Fitting an antibody to a NifU domain

A surface of methionines and aromatic rings offers an antibody few hydrogen bonds to steer by. The target here, an archaeal NifU C-terminal domain-containing protein of the NIF system for FeS cluster assembly, presents such a surface. Its helices carry Met51, Met54, Tyr58, Tyr79, Met80 and Phe83, bordered by charged residues and a loop running from Gly45 to Thr49. The problem is to cover the greasy part while accommodating its polar rim.

All structures and binding effects described here are computed, and none has been measured.

Target sequence: MVDKQVILDSVGPVQAILDAHDGIVNVLDTTDGVIMISLEGGCTGCSATPMTAMQIYYSLMKLEEVNDVIFANGELPAYMRSFIDDKLNIEQE

Starting antibody variable domains: VH: EVQLVESGPALVKPTQTLTLTCSFSGFSLSTSSVIVSWIRQPPGKALEWLALIGKASSSNYITYSSSLKTRLTISKDTSKSQVVLTMTNMDPVDTATYYCARLVLEVEEPSVYFDLWGRGTLVTVSS VL: QPVLTQPPSASGTPGQRVTISCSGSSSYIGSSSISWYQQVPGTAPKLLIYGNNKRPSGVPDRFSGSKSATSASLAISGLQSEDEADYYCAAADDSDDSVYVFGGGTKLTVL

The predicted pose of the binder on its target:
Amino acid sequence: MVDKQVILDSVGPVQAILDAHDGIVNVLDTTDGVIMISLEGGCTGCSATPMTAMQIYYSLMKLEEVNDVIFANGELPAYMRSFIDDKLNIEQE
Amino acid sequence: EVQLVESGPALVKPTQTLTLTCSFSGFSLSTSSVIVSWIRQPPGKALEWLALIGKASSSNYITYSSSLKTRLTISKDTSKSQVVLTMTNMDPVDTATYYCARLVLEVEEPSVYFDLWGRGTLVTVSS
Amino acid sequence: QPVLTQPPSASGTPGQRVTISCSGSSSYIGSSSISWYQQVPGTAPKLLIYGNNKRPSGVPDRFSGSKSATSASLAISGLQSEDEADYYCAAADDSDDSVYVFGGGTKLTVL
């Protein structure tokens, strides 16, 4: 239901950082508003940093049509997710 | 004024369990997105991160240093504004100053840092 | 897994500029947010720099930070005797082994 281009536009500032390292945000799935993301980098480790994942999660979870964001390779640490959920007043399950 | 204060025994015998308390004032553990860590520093050596405890809407999130995971337990008591660290099977190599500190995450200008530290409490492990 | 390497010591004379380096074993530093902590002997660490180059309120602007892909630097200009302390760089770790990694520390001697 969620358009992949809307997702990609929402992470524009993060994509600029990834572009500097030949990194890519891949939207793997958007079914039922659950956005599955993989981060690719041209250099080892650039796209896998918790900082990049945190920015993407924050940006996407603010969209009303997004119900959850899942990083396919576990790039977002649980404590950072918890912090952002509290910041956005999101119920966790 | 926001403050953190560590308390606990100054002297512990080998094999005993250490319990340290971090007491907070000036903010609430129940109503703020506060992440608290314990960090130690052996005399004359570098800082070592031990554990953190965060807040979630339905549960606390806890992470331990992998090398010490089996010996550490961290918890919080929001009614007392306290975070507690327990470390089992103490050994003389665990002699260190133990700090509690507030971890801050900034999302928009992304950063992770400790902006507030307690004064530290020296724990000596000796026969 | 990242190791943050600092020189064990540094020195300078009052009024001069001193630079303390923090290097990583990979491109980890380039993608990370670097912090610096000052620890005067016998006291707790104090946040000096966060977000690679930002100063918290109350830290003089003679302290500055910078970062490249594999290295970060703390610069202290107009060196003063009270700057004699240990300095630690640090960053969030992307592994489950440790949430936060500190460098080994640099002992700065003035005069």

Numbering runs sequentially along each chain. Antibody residues are labelled heavy or light, and unlabelled residues belong to the target. Each step is compared with the parent sequence, meaning the best design so far.

The first step is heavy Pro110→Ala, in CDR-H3, where the proline rests against Met51 and Gln55. Computed binding hardly changes. Alanine keeps only the Met51 contact, so the ring seems dispensable, but the parent stays.

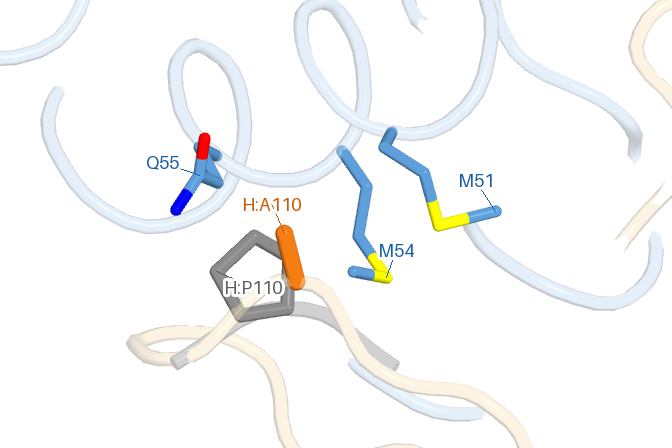
Heavy Pro110→Ala beside Met51, Met54 and Gln55, with the old side chain gray, the new one orange and target residues blue. These views use one predicted model apiece and draw its polar contacts as dashes; the discussion ignores those that don't recur across predictions.

Heavy Leu105→Ser replaces a CDR-H3 side chain nestled among Met54, Tyr79, Met80 and Phe83. The modelled interaction gets far weaker, and no reliable binding position emerges. A small polar serine probably cannot fill this hydrophobic patch. The leucine is retained.

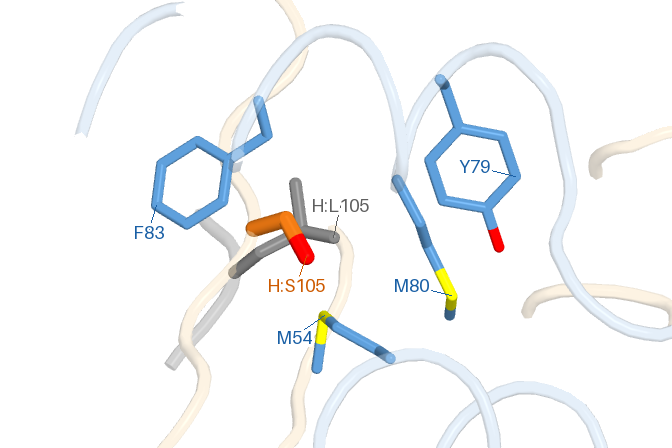
Heavy Leu105→Ser with Met54, Tyr79, Met80 and Phe83.

Heavy Leu105→Met/light Asp93→Ile changes the same leucine along with a CDR-L3 aspartate that grazes Pro50. The pair is predicted to be harmless but no improvement, and is set aside. Methionine reaches all four of the leucine's partners, plausibly because it is similarly large and nonpolar. The isoleucine remains peripheral.

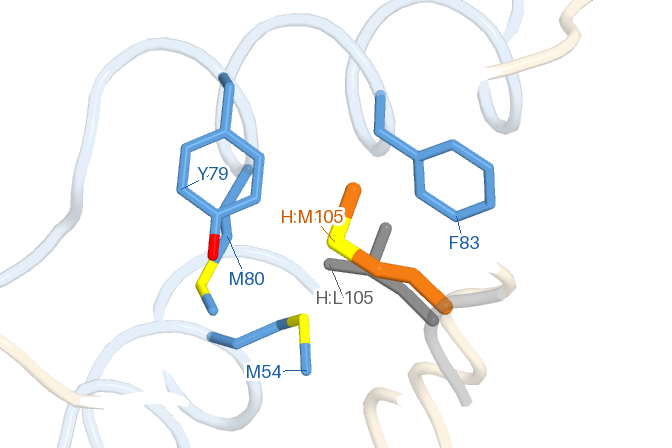
Heavy Leu105→Met with Met54, Tyr79, Met80 and Phe83.

Heavy Pro110→Trp/light Val99→Tyr puts aromatic rings in place of the proline by Met51 and Gln55 and a CDR-L3 valine on Tyr79. Predicted affinity is much lower, and the complex has no dependable arrangement. Crowding is a possible cause, though either substitution could be responsible. Both are dropped.

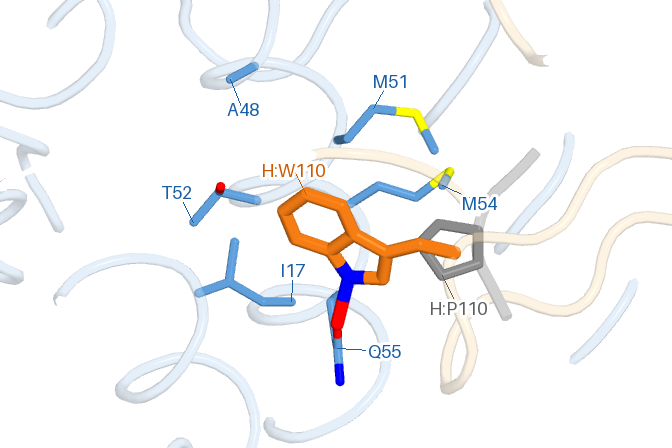
Heavy Pro110→Trp near Met51, Thr52, Met54 and Gln55.

In CDR-L1, light Ser27→Asp/light Gly30→Pro alters a serine that brushes Cys43 and Cys46 and a glycine that brushes His21. The prediction is about level, and the parent stands. Neither new residue holds a steady contact, suggesting that the original ones contribute little.

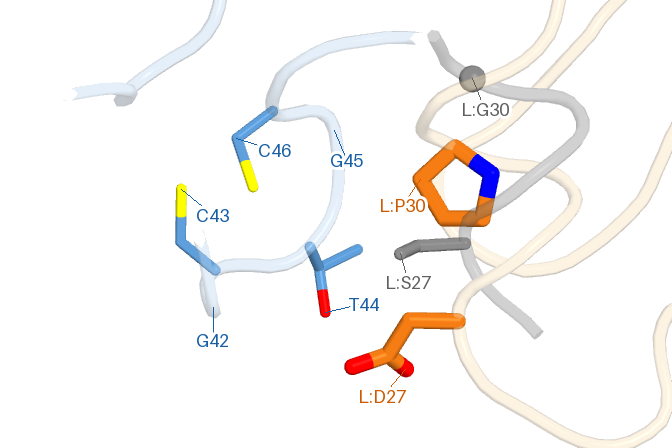
Light Ser27→Asp/light Gly30→Pro beside the target stretch from Gly42 to Cys46.

Heavy Glu108→Val removes a CDR-H3 charge whose side chain lies against Tyr58. Computed binding stays roughly where it is. Valine only skims Gln55 and Tyr58, so close packing here appears optional. The glutamate stays.

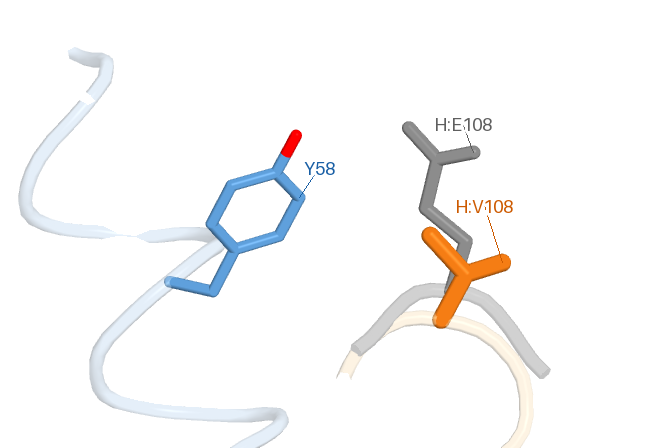
Heavy Glu108→Val next to Tyr58.

Heavy Leu105→Met/heavy Val107→Lys revisits the leucine and also replaces a CDR-H3 valine touching Met54, Tyr58 and Ile84. This pair comes out behind in the prediction and is discarded. The lysine leaves all three partners to lie beside Lys87, and the methionine misses Met54. Since methionine was tolerated earlier, the likelier culprit is the lysine, which trades nonpolar packing for a like-charged neighbour.

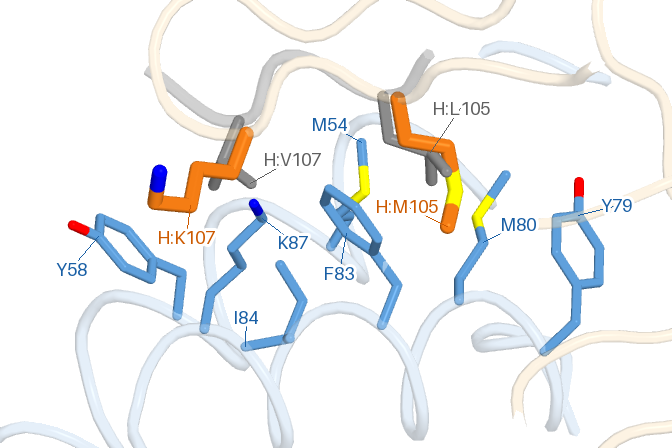
Heavy Leu105→Met/heavy Val107→Lys with Met54, Tyr58, Tyr79, Met80, Phe83, Ile84 and Lys87.

Light Val99→Phe enlarges the residue on Tyr79. Predicted affinity is essentially unchanged, so valine remains. The ring still meets Tyr79, but the antibody shifts: heavy Ser33 gains hydrogen bonds to Ser82 and Asp86, while heavy Leu105 loses Tyr79. These changes may offset one another.

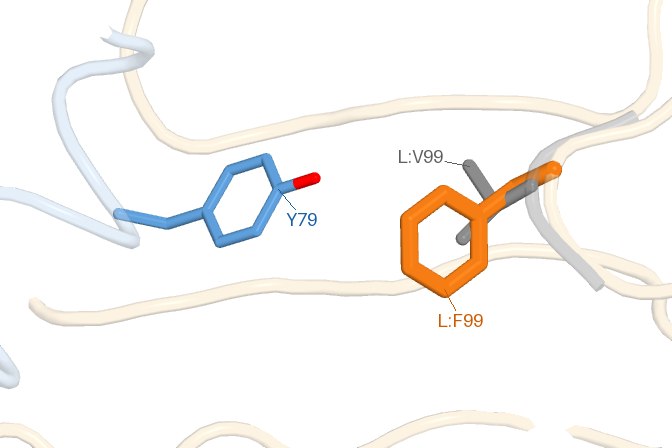
Light Val99→Phe at Tyr79, with the old antibody laid onto the new pose.

Heavy Lys55→Ser/heavy Leu105→Ile combines a change in CDR-H2, where lysine lightly touches Ser82 and Asp86, with another replacement of the leucine in the hydrophobic patch. Computed binding goes up, and this becomes the parent sequence. Serine just reaches Asp86, and isoleucine holds Met54, Tyr79 and Phe83 but gives up Met80. Nearby, heavy Val107 gains Phe83 and light Ser33 gains Met51. The branched isoleucine may seat the loop better, but those two contacts also appeared without benefit in the third step, and neither substitution can be credited alone.

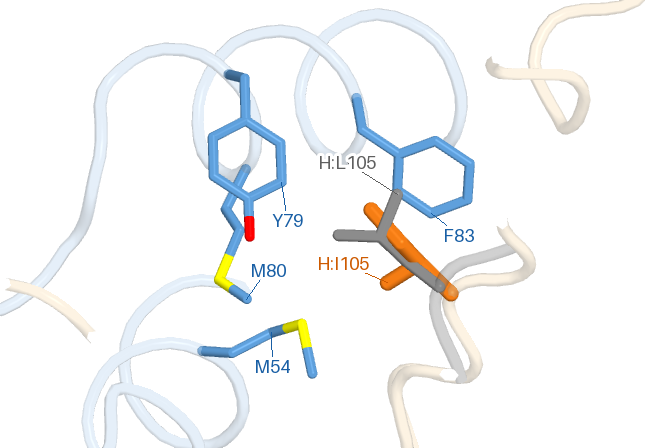
Heavy Leu105→Ile with Met54, Tyr79, Met80 and Phe83.

Light Ser33→Thr adds a methyl group to the CDR-L1 residue now touching Met51. The modelled interaction is about as strong as before. Threonine makes the same contact, apparently with nothing extra to offer, and is not kept.

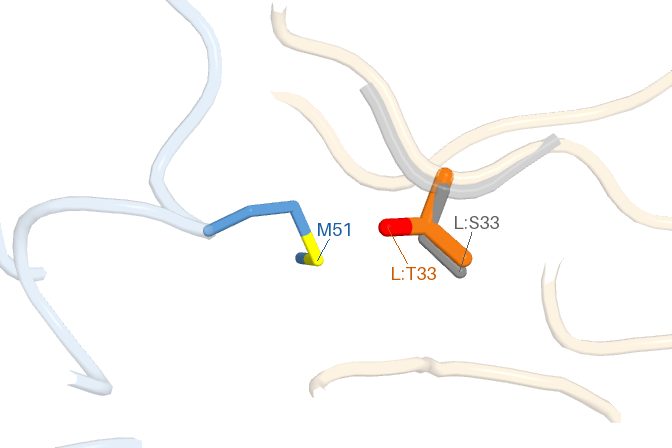
Light Ser33→Thr against Met51.

Light Asp94→Ser shortens and neutralizes a CDR-L3 residue lying against Ala48, Pro50 and Pro77. The substitution is predicted to be helpful and joins the parent sequence. Serine hydrogen-bonds to the Ala48 backbone, adds a backbone-to-backbone bond there, and contacts Pro50, Glu75 and Pro77. Its neighbour, light Asp93, also bonds to the Ala48 backbone and touches Ser47. A small neutral residue probably lets the two loops close up, and may sit more easily near acidic Glu75.

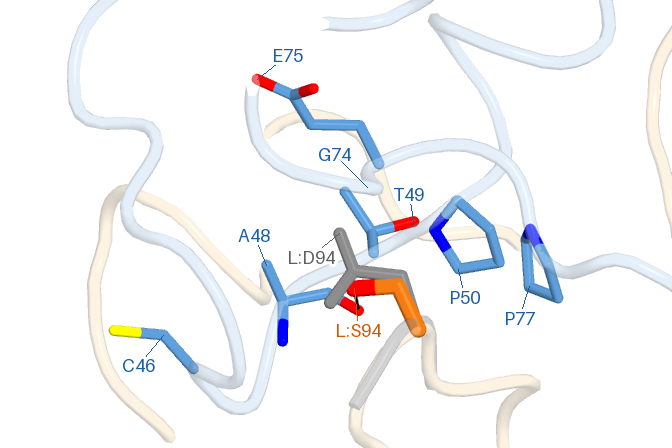
Light Asp94→Ser among Ala48, Thr49, Pro50, Glu75 and Pro77.

Heavy Glu106→Leu/light Ser32→Tyr changes a CDR-H3 glutamate at the fringe of Met54 and a CDR-L1 serine hydrogen-bonded to Thr49. Predicted affinity is lower, so the parent is unchanged. Leucine remains marginal, while tyrosine leans on Thr49 without the hydrogen bond. Heavy Ala56 and heavy Ser57 lose Asp86, and light Tyr28 loses Ala48. The missing bond may matter, though the two substitutions cannot be separated.

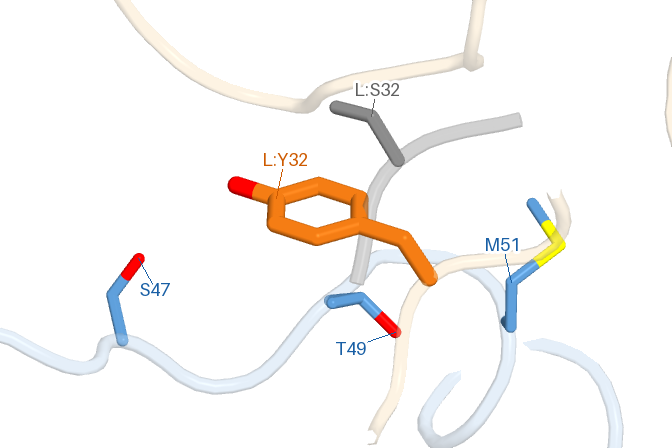
Light Ser32→Tyr with Ser47, Thr49 and Met51.

Heavy Val107→Ala trims a side chain that now spans Met54, Tyr58, Phe83 and Lys87. Computed binding goes down, and valine is kept. Alanine reaches only Met54 and Tyr58, and a new salt bridge from heavy Glu108 to Lys87 does not rescue it. The position seems to need valine's nonpolar bulk.

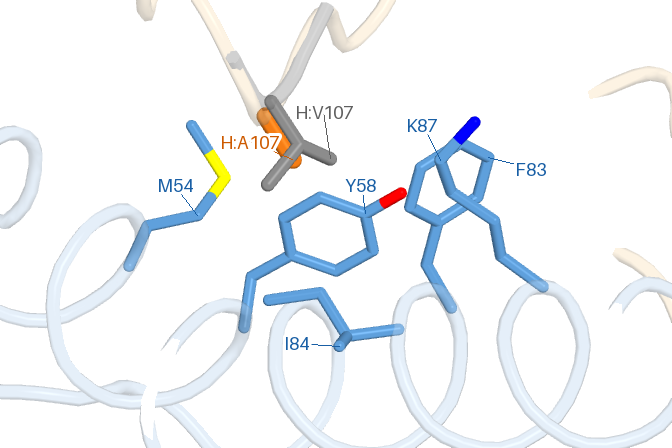
Heavy Val107→Ala with Met54, Tyr58, Phe83, Ile84 and Lys87.

Heavy Ser111→Leu alters a CDR-H3 residue in glancing contact with Met51 and Met54. It comes out level in the prediction and is not adopted. Leucine hardly reaches Met51, so its extra hydrophobic surface probably goes unused.

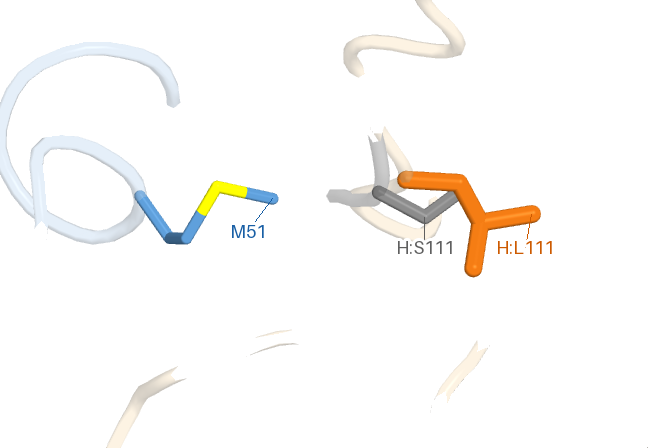
Heavy Ser111→Leu near Met51.

Light Ala92→Ile enlarges a CDR-L3 residue resting on Pro50. The modelled interaction gets weaker, and alanine stays. Isoleucine adds Met51 and Met80, but heavy Ala56 and heavy Ser57 lose Asp86, and light Tyr28 loses Ala48. The larger side chain may act as a wedge, gaining local contacts at the expense of the wider fit.

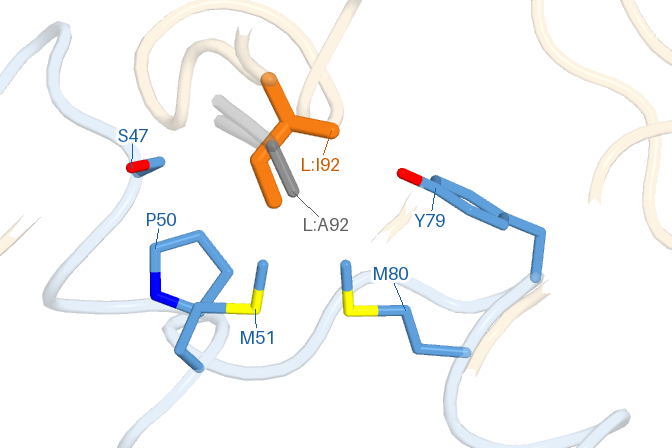
Light Ala92→Ile with Pro50, Met51, Tyr79 and Met80.

Heavy Val107→Glu/heavy Pro110→Leu replaces the valine between Met54, Tyr58, Phe83 and Lys87 together with the proline on Met51 and Gln55. The pair is predicted to be very harmful and is rejected. Leucine keeps the proline's partners, while glutamate forms a salt bridge with Lys87 and swaps Phe83 for Ile84. Heavy Tyr61 also loses Phe83, and heavy Ser57 loses its bond to Asp86. Burying a charge may cost more than the bridge repays, although the leucine could share the blame.

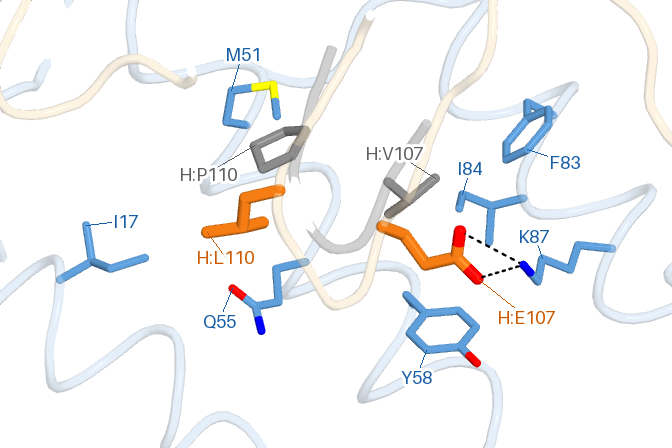
Heavy Val107→Glu/heavy Pro110→Leu with Met51, Gln55, Tyr58, Phe83, Ile84 and Lys87.

Light Tyr28→Met exchanges a CDR-L1 ring lying on Ala48 and Thr49 for a flexible chain. Computed binding barely moves, and the parent stands. Methionine touches Ser47 and Ala48, and light Ser27 gains hydrogen bonds to the target loop while light Ser94 loses Pro50, perhaps an even trade.

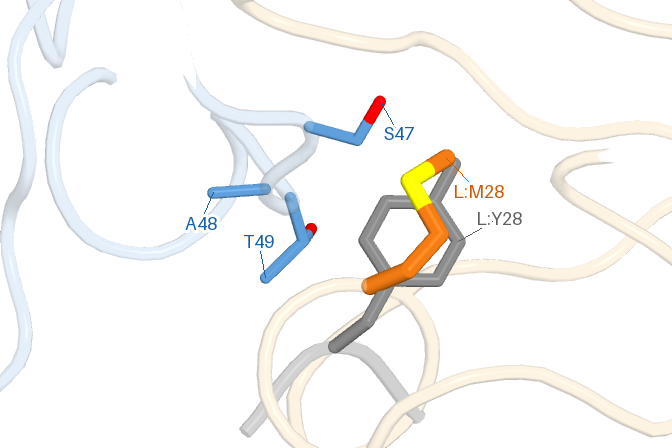
Light Tyr28→Met beside Ser47, Ala48 and Thr49.

The best design overall carries heavy Lys55→Ser/heavy Leu105→Ile/light Asp94→Ser. It comes out far ahead of the starting antibody in the prediction, with moderate confidence in the modelled interface.

Final sequence: VH: EVQLVESGPALVKPTQTLTLTCSFSGFSLSTSSVIVSWIRQPPGKALEWLALIGSASSSNYITYSSSLKTRLTISKDTSKSQVVLTMTNMDPVDTATYYCARLVIEVEEPSVYFDLWGRGTLVTVSS VL: QPVLTQPPSASGTPGQRVTISCSGSSSYIGSSSISWYQQVPGTAPKLLIYGNNKRPSGVPDRFSGSKSATSASLAISGLQSEDEADYYCAAADSSDDSVYVFGGGTKLTVL

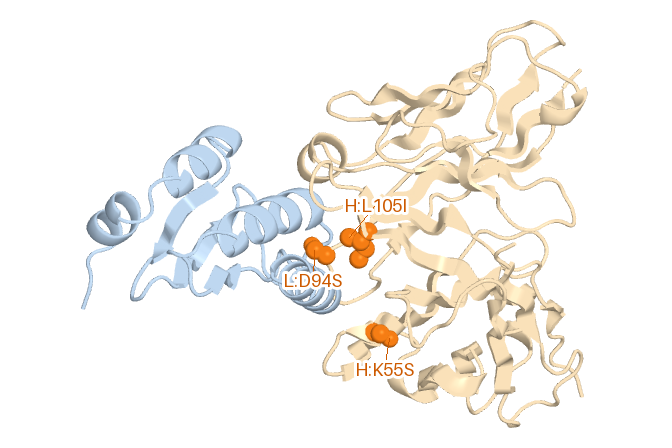
The whole final complex, with the target pale blue, the antibody pale orange and side chains that differ from the start as orange spheres.

For this target, the predictions favor a nonpolar CDR-H3 core against Met54, Tyr58, Tyr79 and Phe83. Heavy 105 needs a substantial hydrophobic side chain, isoleucine in the best design, and heavy 107 does best as valine. Heavy Ile35, heavy Leu52, heavy Tyr61 and light Val99 complete the cover over Tyr79 and Phe83.

Along the loop from Ser47 to Pro50, the predictions favor small residues and hydrogen bonds: serine at light 94, alanine at light 92 and, less certainly, serine at light 32. Substitutions at light 28, light 33, heavy 108 and heavy 111 make little computed difference. They argue against shrinking heavy 105 or 107 and against adding bulk at light 92. Charge at heavy 107 and large side chains at heavy 110 also look risky, though both were tried only alongside other substitutions.